# Mutations in a minibinder directed at a Pseudomonadota glyoxalase

Target glyoxalase: MTNPITEQLGDLVIGIDHIAIAVADVDASIAHYSCALGFTLLERSEVSGDHSGMVYAVLKSGSSTVVLVQGTSPESQVSKFIAAFGTGMHHIAFAVKDLDAALSIVKETGGSVDTPVIADNGIRQAFLQRDAASGVRIELIERAEVPFSEKNVEGLFRALEAKDLY

Starting 74-residue minibinder: GIIKLREVEHDGKKYFIAEVEDEKGNQIAIAIVAVEDGKAYVVQVHRKPKELSEEEIEEIIEEVEEKVEEKLKQ

Structure prediction before any mutation:
Amino acid sequence: MTNPITEQLGDLVIGIDHIAIAVADVDASIAHYSCALGFTLLERSEVSGDHSGMVYAVLKSGSSTVVLVQGTSPESQVSKFIAAFGTGMHHIAFAVKDLDAALSIVKETGGSVDTPVIADNGIRQAFLQRDAASGVRIELIERAEVPFSEKNVEGLFRALEAKDLY
Amino acid sequence: GIIKLREVEHDGKKYFIAEVEDEKGNQIAIAIVAVEDGKAYVVQVHRKPKELSEEEIEEIIEEVEEKVEEKLKQ
Repeated sequence: MTNPITEQLGDLVIGIDHIAIAVADVDASIAHYSCALGFTLLERSEVSGDHSGMVYAVLKSGSSTVVLVQGTSPESQVSKFIAAFGTGMHHIAFAVKDLDAALSIVKETGGSVDTPVIADNGIRQAFLQRDAASGVRIELIERAEVPFSEKNVEGLFRALEAKDLY
Repeated sequence: GIIKLREVEHDGKKYFIAEVEDEKGNQIAIAIVAVEDGKAYVVQVHRKPKELSEEEIEEIIEEVEEKVEEKLKQ
């Protein structure tokens, strides 16, 4: 009798679902990505938490998705990120086959998960603890091929806001 | 529909981001509009509902260009 090989997180990863970039001026960045780099603007929306909010824009080129985020006030978690680190990559989201299994592996290997699972419209996602050495947060996301809803985006934003994380 | 315009300047060129909404505030299209010599040209449009026909999109493009040109005359 052979034991199965211990499952690793990489075995569940399908690929990069999107990257999110914290920017100072989302509209200027939309113009840059769309007009200079040829990305298609799919969505521009605003979400709010209990104390602040953000504007986000979803842009796509080929199979690559970029999400631009800007805080609506200095109290926004996005504005706090920028105050601490400057503009730049906020998080990378990896698509996974089974989010619950993926999160269990993260916890078993000593990693930390900063948010509950946010689930809406067939999309399930969570943020891992930001890696201090790289400054980048990892998101794990399990989804059908549907666009983000504002509830998904708002849920993740509110989850960080509630813990004063960025 | 309702057209909300945001003026943007990038590399010395003027653009507009046009959000087209139905009466309930649902976004049905989003467009990027370039401006040249006082005229507006939609350079990309993304339809949100996949059910929008090509005829409906052409109407949206015309309305967006007209709205931008009206704003340029102000």

The site comprises a target helix, including Asp27, Ile30, Ala31, His32 and Cys35, and a target strand spanning Thr40 to Arg44. The binder faces it with four strands and a loop. All structures and outcomes here are computed, and none is confirmed by experiment.

Each variant is made from, and compared with, the best design so far, called the incumbent. Mutations are always in the binder.

## Val8 to Phe, His46 to Gln, Lys48 to Arg

Binder Val8 rests on target Asp27, and binder His46 on target Leu42. In the binder's loop, Lys48 hydrogen-bonds to the target's Leu42 backbone and pairs with its Glu43. Predicted binding by this variant falls far behind the incumbent's. No reliable pose emerges, so the cause is unresolved.

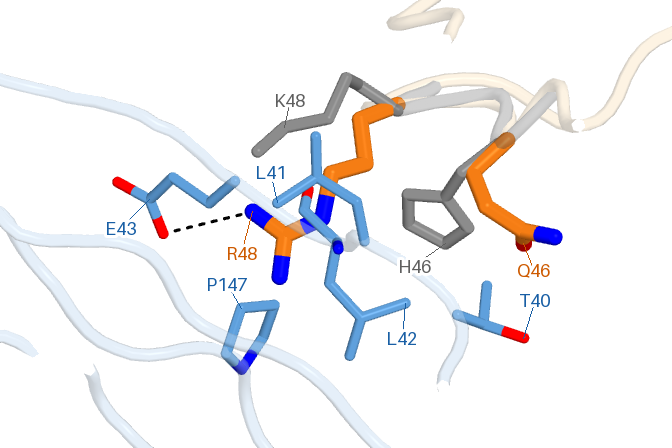
Lys48 to Arg and His46 to Gln near target Leu42 and Glu43, with old side chains gray, new ones orange and target residues blue. Only one of the repeated predictions is pictured each time, with dashes for its possible hydrogen bonds; the text counts only contacts that most of the models share.

## Ile30 to Tyr, His46 to Tyr

Binder Ile30, on the third strand, touches target Leu41, while binder His46, on the fourth, touches target Leu42. The pair of mutations seems to help predicted binding, and the variant becomes the incumbent.

Binder Tyr30 hydrogen-bonds to target Asp27 and lies against target Ile30, Leu41 and Arg44. Binder Tyr46 covers target Leu41 through Arg44, bonding to the latter's backbone. The pose shifts, and binder Arg6 leaves the like-charged target Arg44 for salt bridges with target Asp25 and Asp27. Broader packing and better charge pairing probably both contribute.

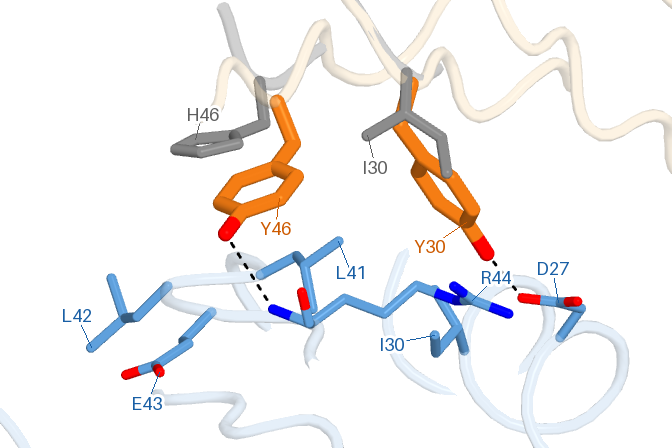
Ile30 to Tyr and His46 to Tyr near target Asp27, Leu41 and Arg44, with the old binder laid onto the new pose.

## His10 to Lys, Tyr30 to Lys, Gln44 to Val

The outgoing residues hydrogen-bond, respectively, to the target's His32, Asp27 and Leu41 backbone. The computed verdict on binding is strongly unfavorable. The variant cannot be placed with confidence, perhaps because valine lacks a bonding amide and lysine cannot reproduce ring packing.

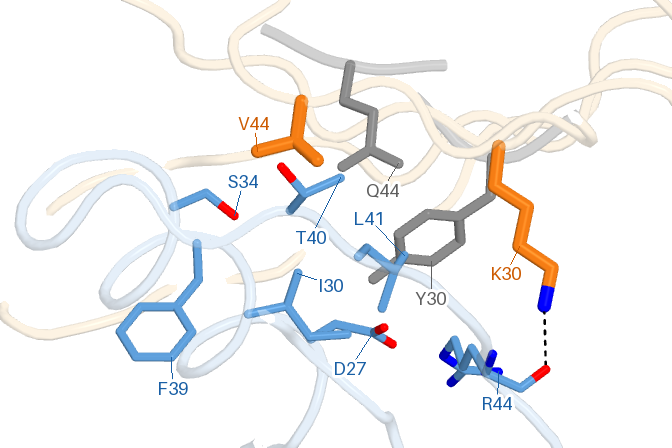
Tyr30 to Lys and Gln44 to Val near target Asp27 and Leu41.

## Ile17 to Tyr, Lys48 to Ile

Binder Ile17, on the second strand, grazes target Asp27, and binder Lys48 forms salt bridges with target Glu43 and Glu150. Carrying these mutations, the modelled complex appears far less stable than the incumbent. Its geometry is uncertain, but crowding at position 17 or lost charge pairing could be responsible.

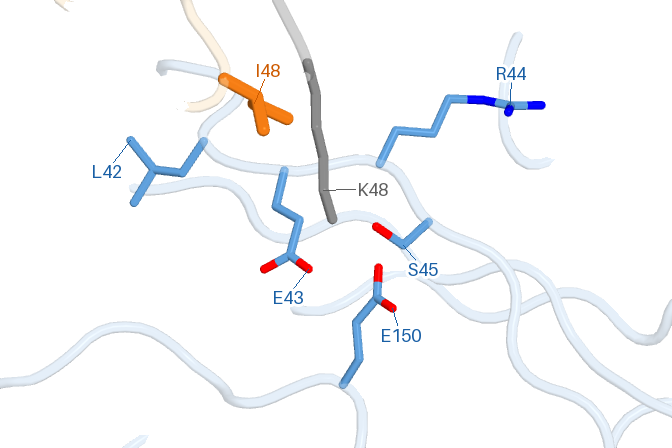
Lys48 to Ile near target Glu43, Arg44 and Glu150.

## Val8 to Leu, Val33 to Ala, Gln44 to Tyr

Binder Val8 contacts target Asp27 and Ala28, binder Val33 brushes target Cys35, and binder Gln44 bonds to the target's Leu41 backbone. With these mutations installed, predicted affinity falls sharply. No dependable pose remains, possibly because tyrosine cannot replace the amide's backbone bond.

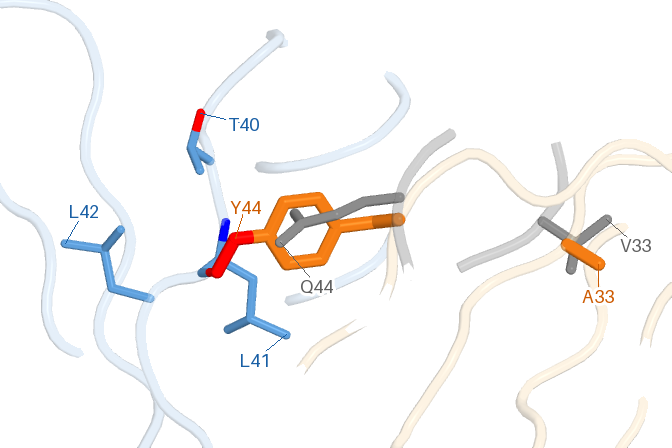
Gln44 to Tyr and Val33 to Ala, with target Thr40, Leu41 and Leu42.

## His10 to Asn, Glu19 to Tyr, Pro49 to Asp

Binder His10, on the first strand, touches and hydrogen-bonds to target His32. Binder Glu19 (second strand) and Pro49 (loop) make no persistent contact. Predicted binding by this variant surpasses that of the incumbent, which it replaces.

Binder Tyr19 hydrogen-bonds to target Asp27, binder Asn10 touches target His32 without the bond, and binder Asp49 stays unengaged. The bond to the target's Arg44 backbone passes from binder Tyr46 to Lys48, which loses target Glu150. Exchanging an acid for a donor near target Asp27 plausibly helps, although that mutation is not isolated.

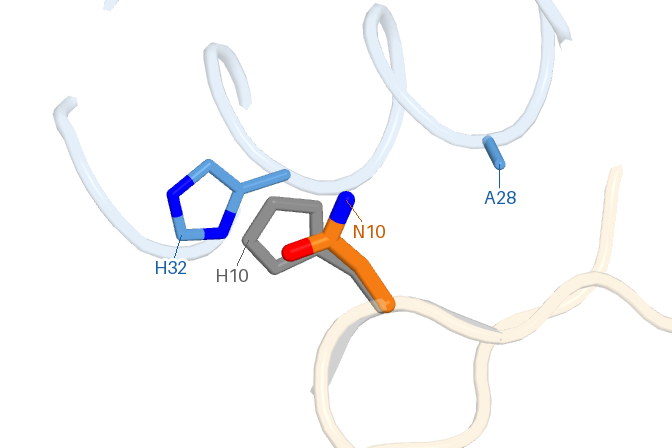
His10 to Asn near target Ala28 and His32.

## Arg6 to Glu, Ile17 to Ser, Gln44 to Trp

Binder Arg6 pairs with target Asp25 and Asp27, binder Ile17 leans on the latter, and binder Gln44 holds target Leu41. The mutations seem to hurt predicted binding severely. No credible pose results. Glutamate would likely repel both aspartates, compounding any loss of packing or backbone bonding.

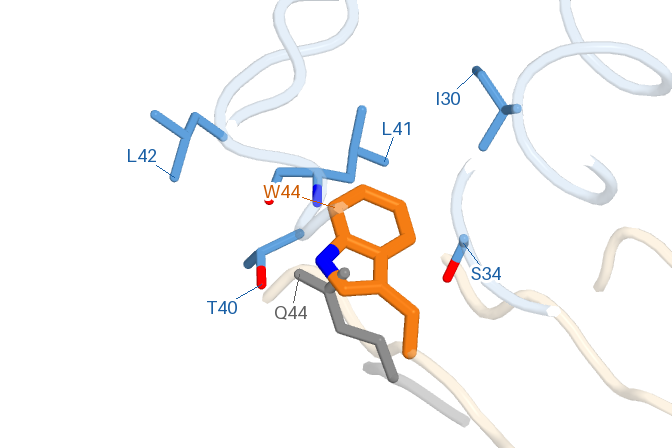
Gln44 to Trp near target Ser34 and Leu41, with the variant laid onto the incumbent's pose.

## Val8 to Trp, Tyr30 to Trp, Ala34 to Val

Binder Val8 meets target Asp27 and Ala28, binder Tyr30 spans the target's helix and strand, and binder Ala34 meets target Cys35. The predicted effect on binding is very unfavorable. The binder finds no settled position, and since every replacement is larger, overcrowding is a reasonable inference.

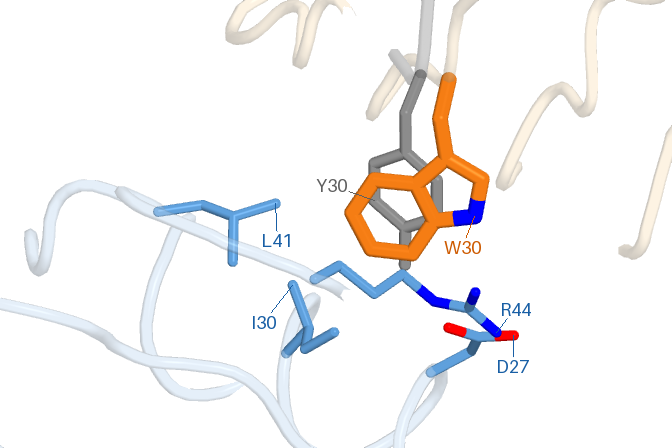
Tyr30 to Trp near target Asp27, Ile30, Leu41 and Arg44.

## Glu9 to Gln, Tyr30 to Trp, Val43 to Ala

Binder Glu9 skims target Ala28, binder Tyr30 bonds to target Asp27, and binder Val43, on the fourth strand, covers target Cys35. With these mutations, the computed complex appears much less stable than the incumbent.

Binder Trp30 retains tyrosine's partners, but binder Gln9 disengages and Ala43 scarcely reaches target Cys35. Binder Val8 and Tyr15 also lose some helix contacts. Looser helix packing may outweigh new hydrogen bonds from binder Asn10 and Gln44 to the target's His32 and Phe39 backbone.

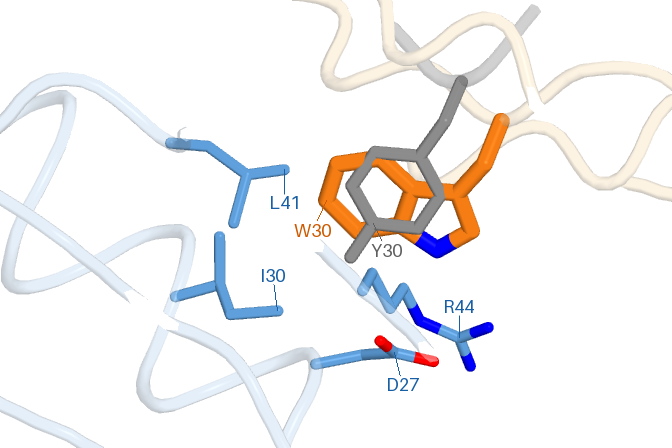
Tyr30 to Trp among target Asp27, Ile30, Leu41 and Arg44.

## Asn10 to Leu, Tyr15 to Ser, Tyr19 to Arg

Binder Asn10 touches target His32, binder Tyr15 lies across target Ala31, His32 and Cys35, and binder Tyr19 bonds to target Asp27. When all three are replaced, expected affinity drops steeply. The pose is undetermined, though serine is probably too small to cover the helix.

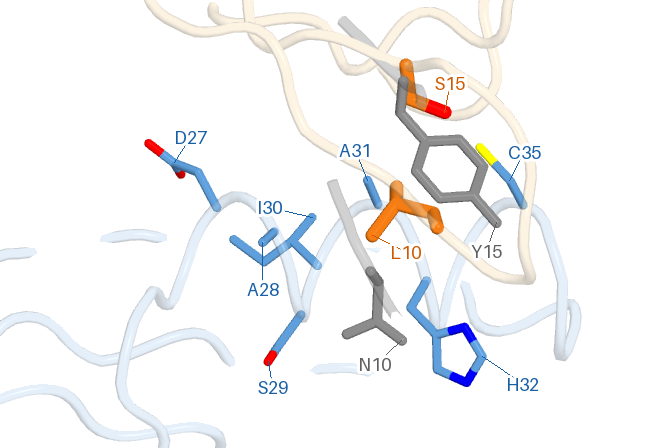
Asn10 to Leu and Tyr15 to Ser near target Ala31, His32 and Cys35, with the variant laid onto the incumbent's pose.

## Val8 to Ile, Asn10 to Gly, Tyr46 to Phe

Binder Val8 contacts target Asp27 and Ala28, binder Asn10 meets target His32, and binder Tyr46 lines target Leu41 through Glu43. Predicted binding by this variant trails the incumbent's.

Binder Ile8 and Phe46 keep the same partners. However, binder Gly10 and Tyr15 lose target His32, and binder Ile32 loses target Ala31, suggesting a weaker hold on the helix.

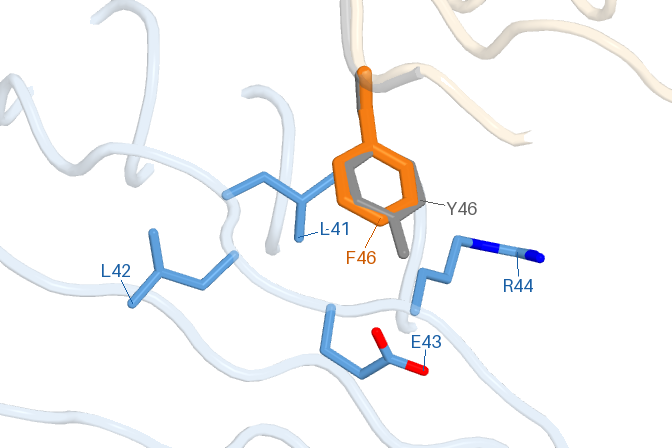
Tyr46 to Phe beside target Leu41 through Arg44.

## Ile17 to Thr, Tyr30 to Phe, Gln44 to His

Binder Ile17 and Tyr30 both engage target Asp27, while binder Gln44 bonds to the target's Leu41 backbone. These mutations seem to damage modelled binding greatly, and no trustworthy pose forms. Removing the hydroxyl and amide may cost hydrogen bonds on both sides of the site.

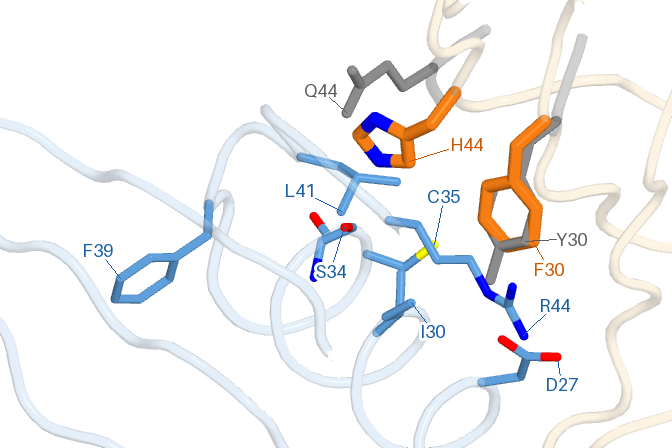
Tyr30 to Phe and Gln44 to His near target Asp27, Ser34 and Leu41.

## Asn10 to Lys, Tyr30 to Glu

Binder Asn10 adjoins target His32, and binder Tyr30 contacts target Asp27, Ile30, Leu41 and Arg44. The computed binding verdict is heavily unfavorable. No clear pose is available, but a carboxylate seems poorly suited to an aspartate and two hydrophobic neighbors.

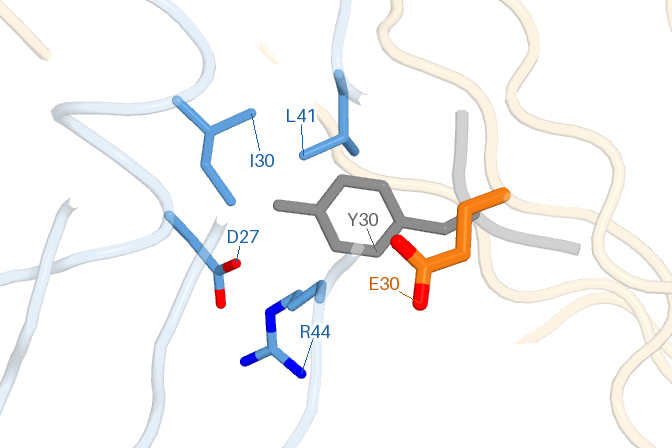
Tyr30 to Glu near target Asp27, Ile30, Leu41 and Arg44.

## Asn10 to Leu, Tyr30 to Val, Ile32 to Leu

Binder Asn10 touches target His32, binder Tyr30 bridges helix and strand, and binder Ile32 nestles among target Ile30, Ala31, Ser34 and Leu41. Carrying the replacements, the predicted complex appears far less stable than the incumbent. Its arrangement is unresolved. Valine lacks tyrosine's reach, and leucine's different branching may fit poorly.

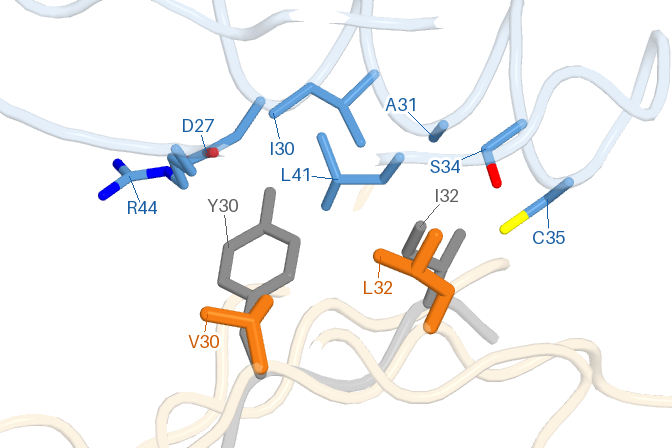
Ile32 to Leu and Tyr30 to Val near target Ile30, Ala31 and Leu41.

## Tyr15 to Phe, Ile17 to Val, Val43 to Ala

Binder Tyr15 covers target Ala31, His32 and Cys35, while binder Ile17 and Val43 meet target Asp27 and Cys35, respectively. With these mutations in place, predicted affinity falls markedly.

Binder Val17 keeps its partner, but binder Phe15 loses target His32 and binder Ala43 only grazes target Cys35. Binder Ile32 and Ala34 also lose contacts. Despite gains at binder Asn10, Gln44 and Tyr46, the combined trimming probably leaves the interface underpacked.

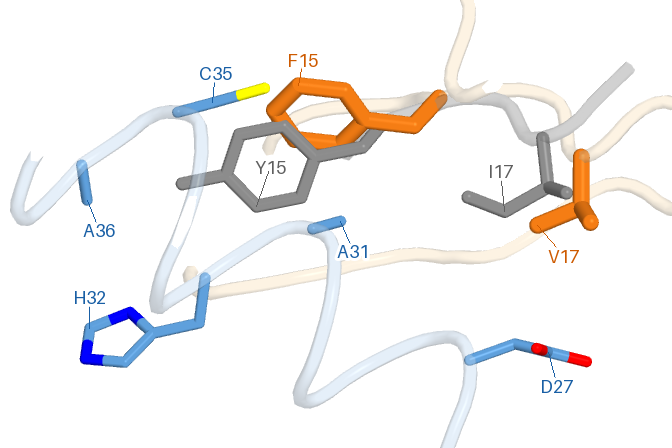
Tyr15 to Phe and Ile17 to Val near target Asp27, His32 and Cys35.

## Gln27 to Glu, Lys48 to Tyr, Glu56 to Phe

Binder Lys48 bonds to the target's Arg44 backbone, whereas binder Gln27 (loop) and Glu56 (helix) have no lasting target contact. Predicted binding by this variant exceeds the incumbent's, and all three mutations are kept.

Binder Tyr48 hydrogen-bonds to target Arg44, and binder Asn10 gains a bond to target His32. Binder Glu27 and Phe56 remain unengaged, making Tyr48 the likeliest contributor, though indirect effects cannot be excluded.

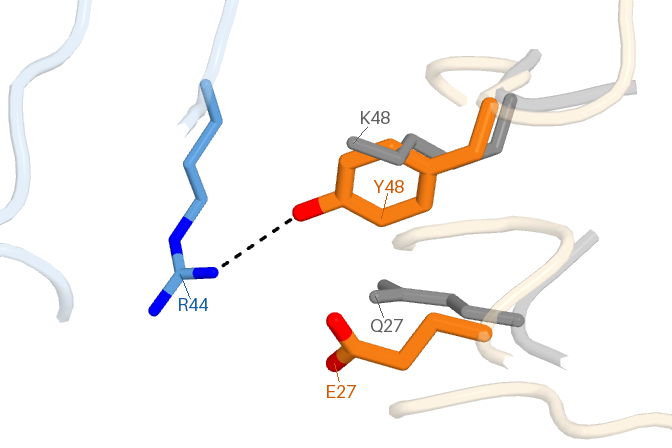
Lys48 to Tyr and Gln27 to Glu, with target Arg44.

## Final design and predicted preferences

This last variant is the overall best, with predicted binding far better than the starting design's. It carries His10 to Asn, Glu19 to Tyr, Gln27 to Glu, Ile30 to Tyr, His46 to Tyr, Lys48 to Tyr, Pro49 to Asp and Glu56 to Phe.

Final sequence: GIIKLREVENDGKKYFIAYVEDEKGNEIAYAIVAVEDGKAYVVQVYRYDKELSEEFIEEIIEEVEEKVEEKLKQ

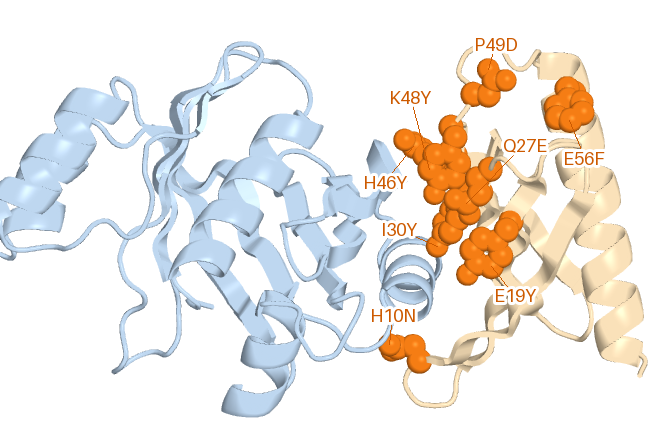
The final complex, with the target pale blue, the binder pale orange and side chains differing from the start as orange spheres.

Because mutations always come in groups, preferences at single positions are inferences. The predictions favor cationic and hydrogen-bonding partners around target Asp27, supplied by binder Arg6, Tyr19 and Tyr30. Along the target strand, they favor a backbone-bonding amide at binder position 44 and tyrosines at 46 and 48. Against the target helix, they favor close packing by binder Val8, Tyr15, Ile17, Ile32, Ala34 and Val43, with a neutral, polar side chain at position 10.

The combinations to avoid, on these predictions, replace binder Tyr30 or Gln44, enlarge binder Val8, trim the side chains covering the helix, or bring acids close to target Asp27.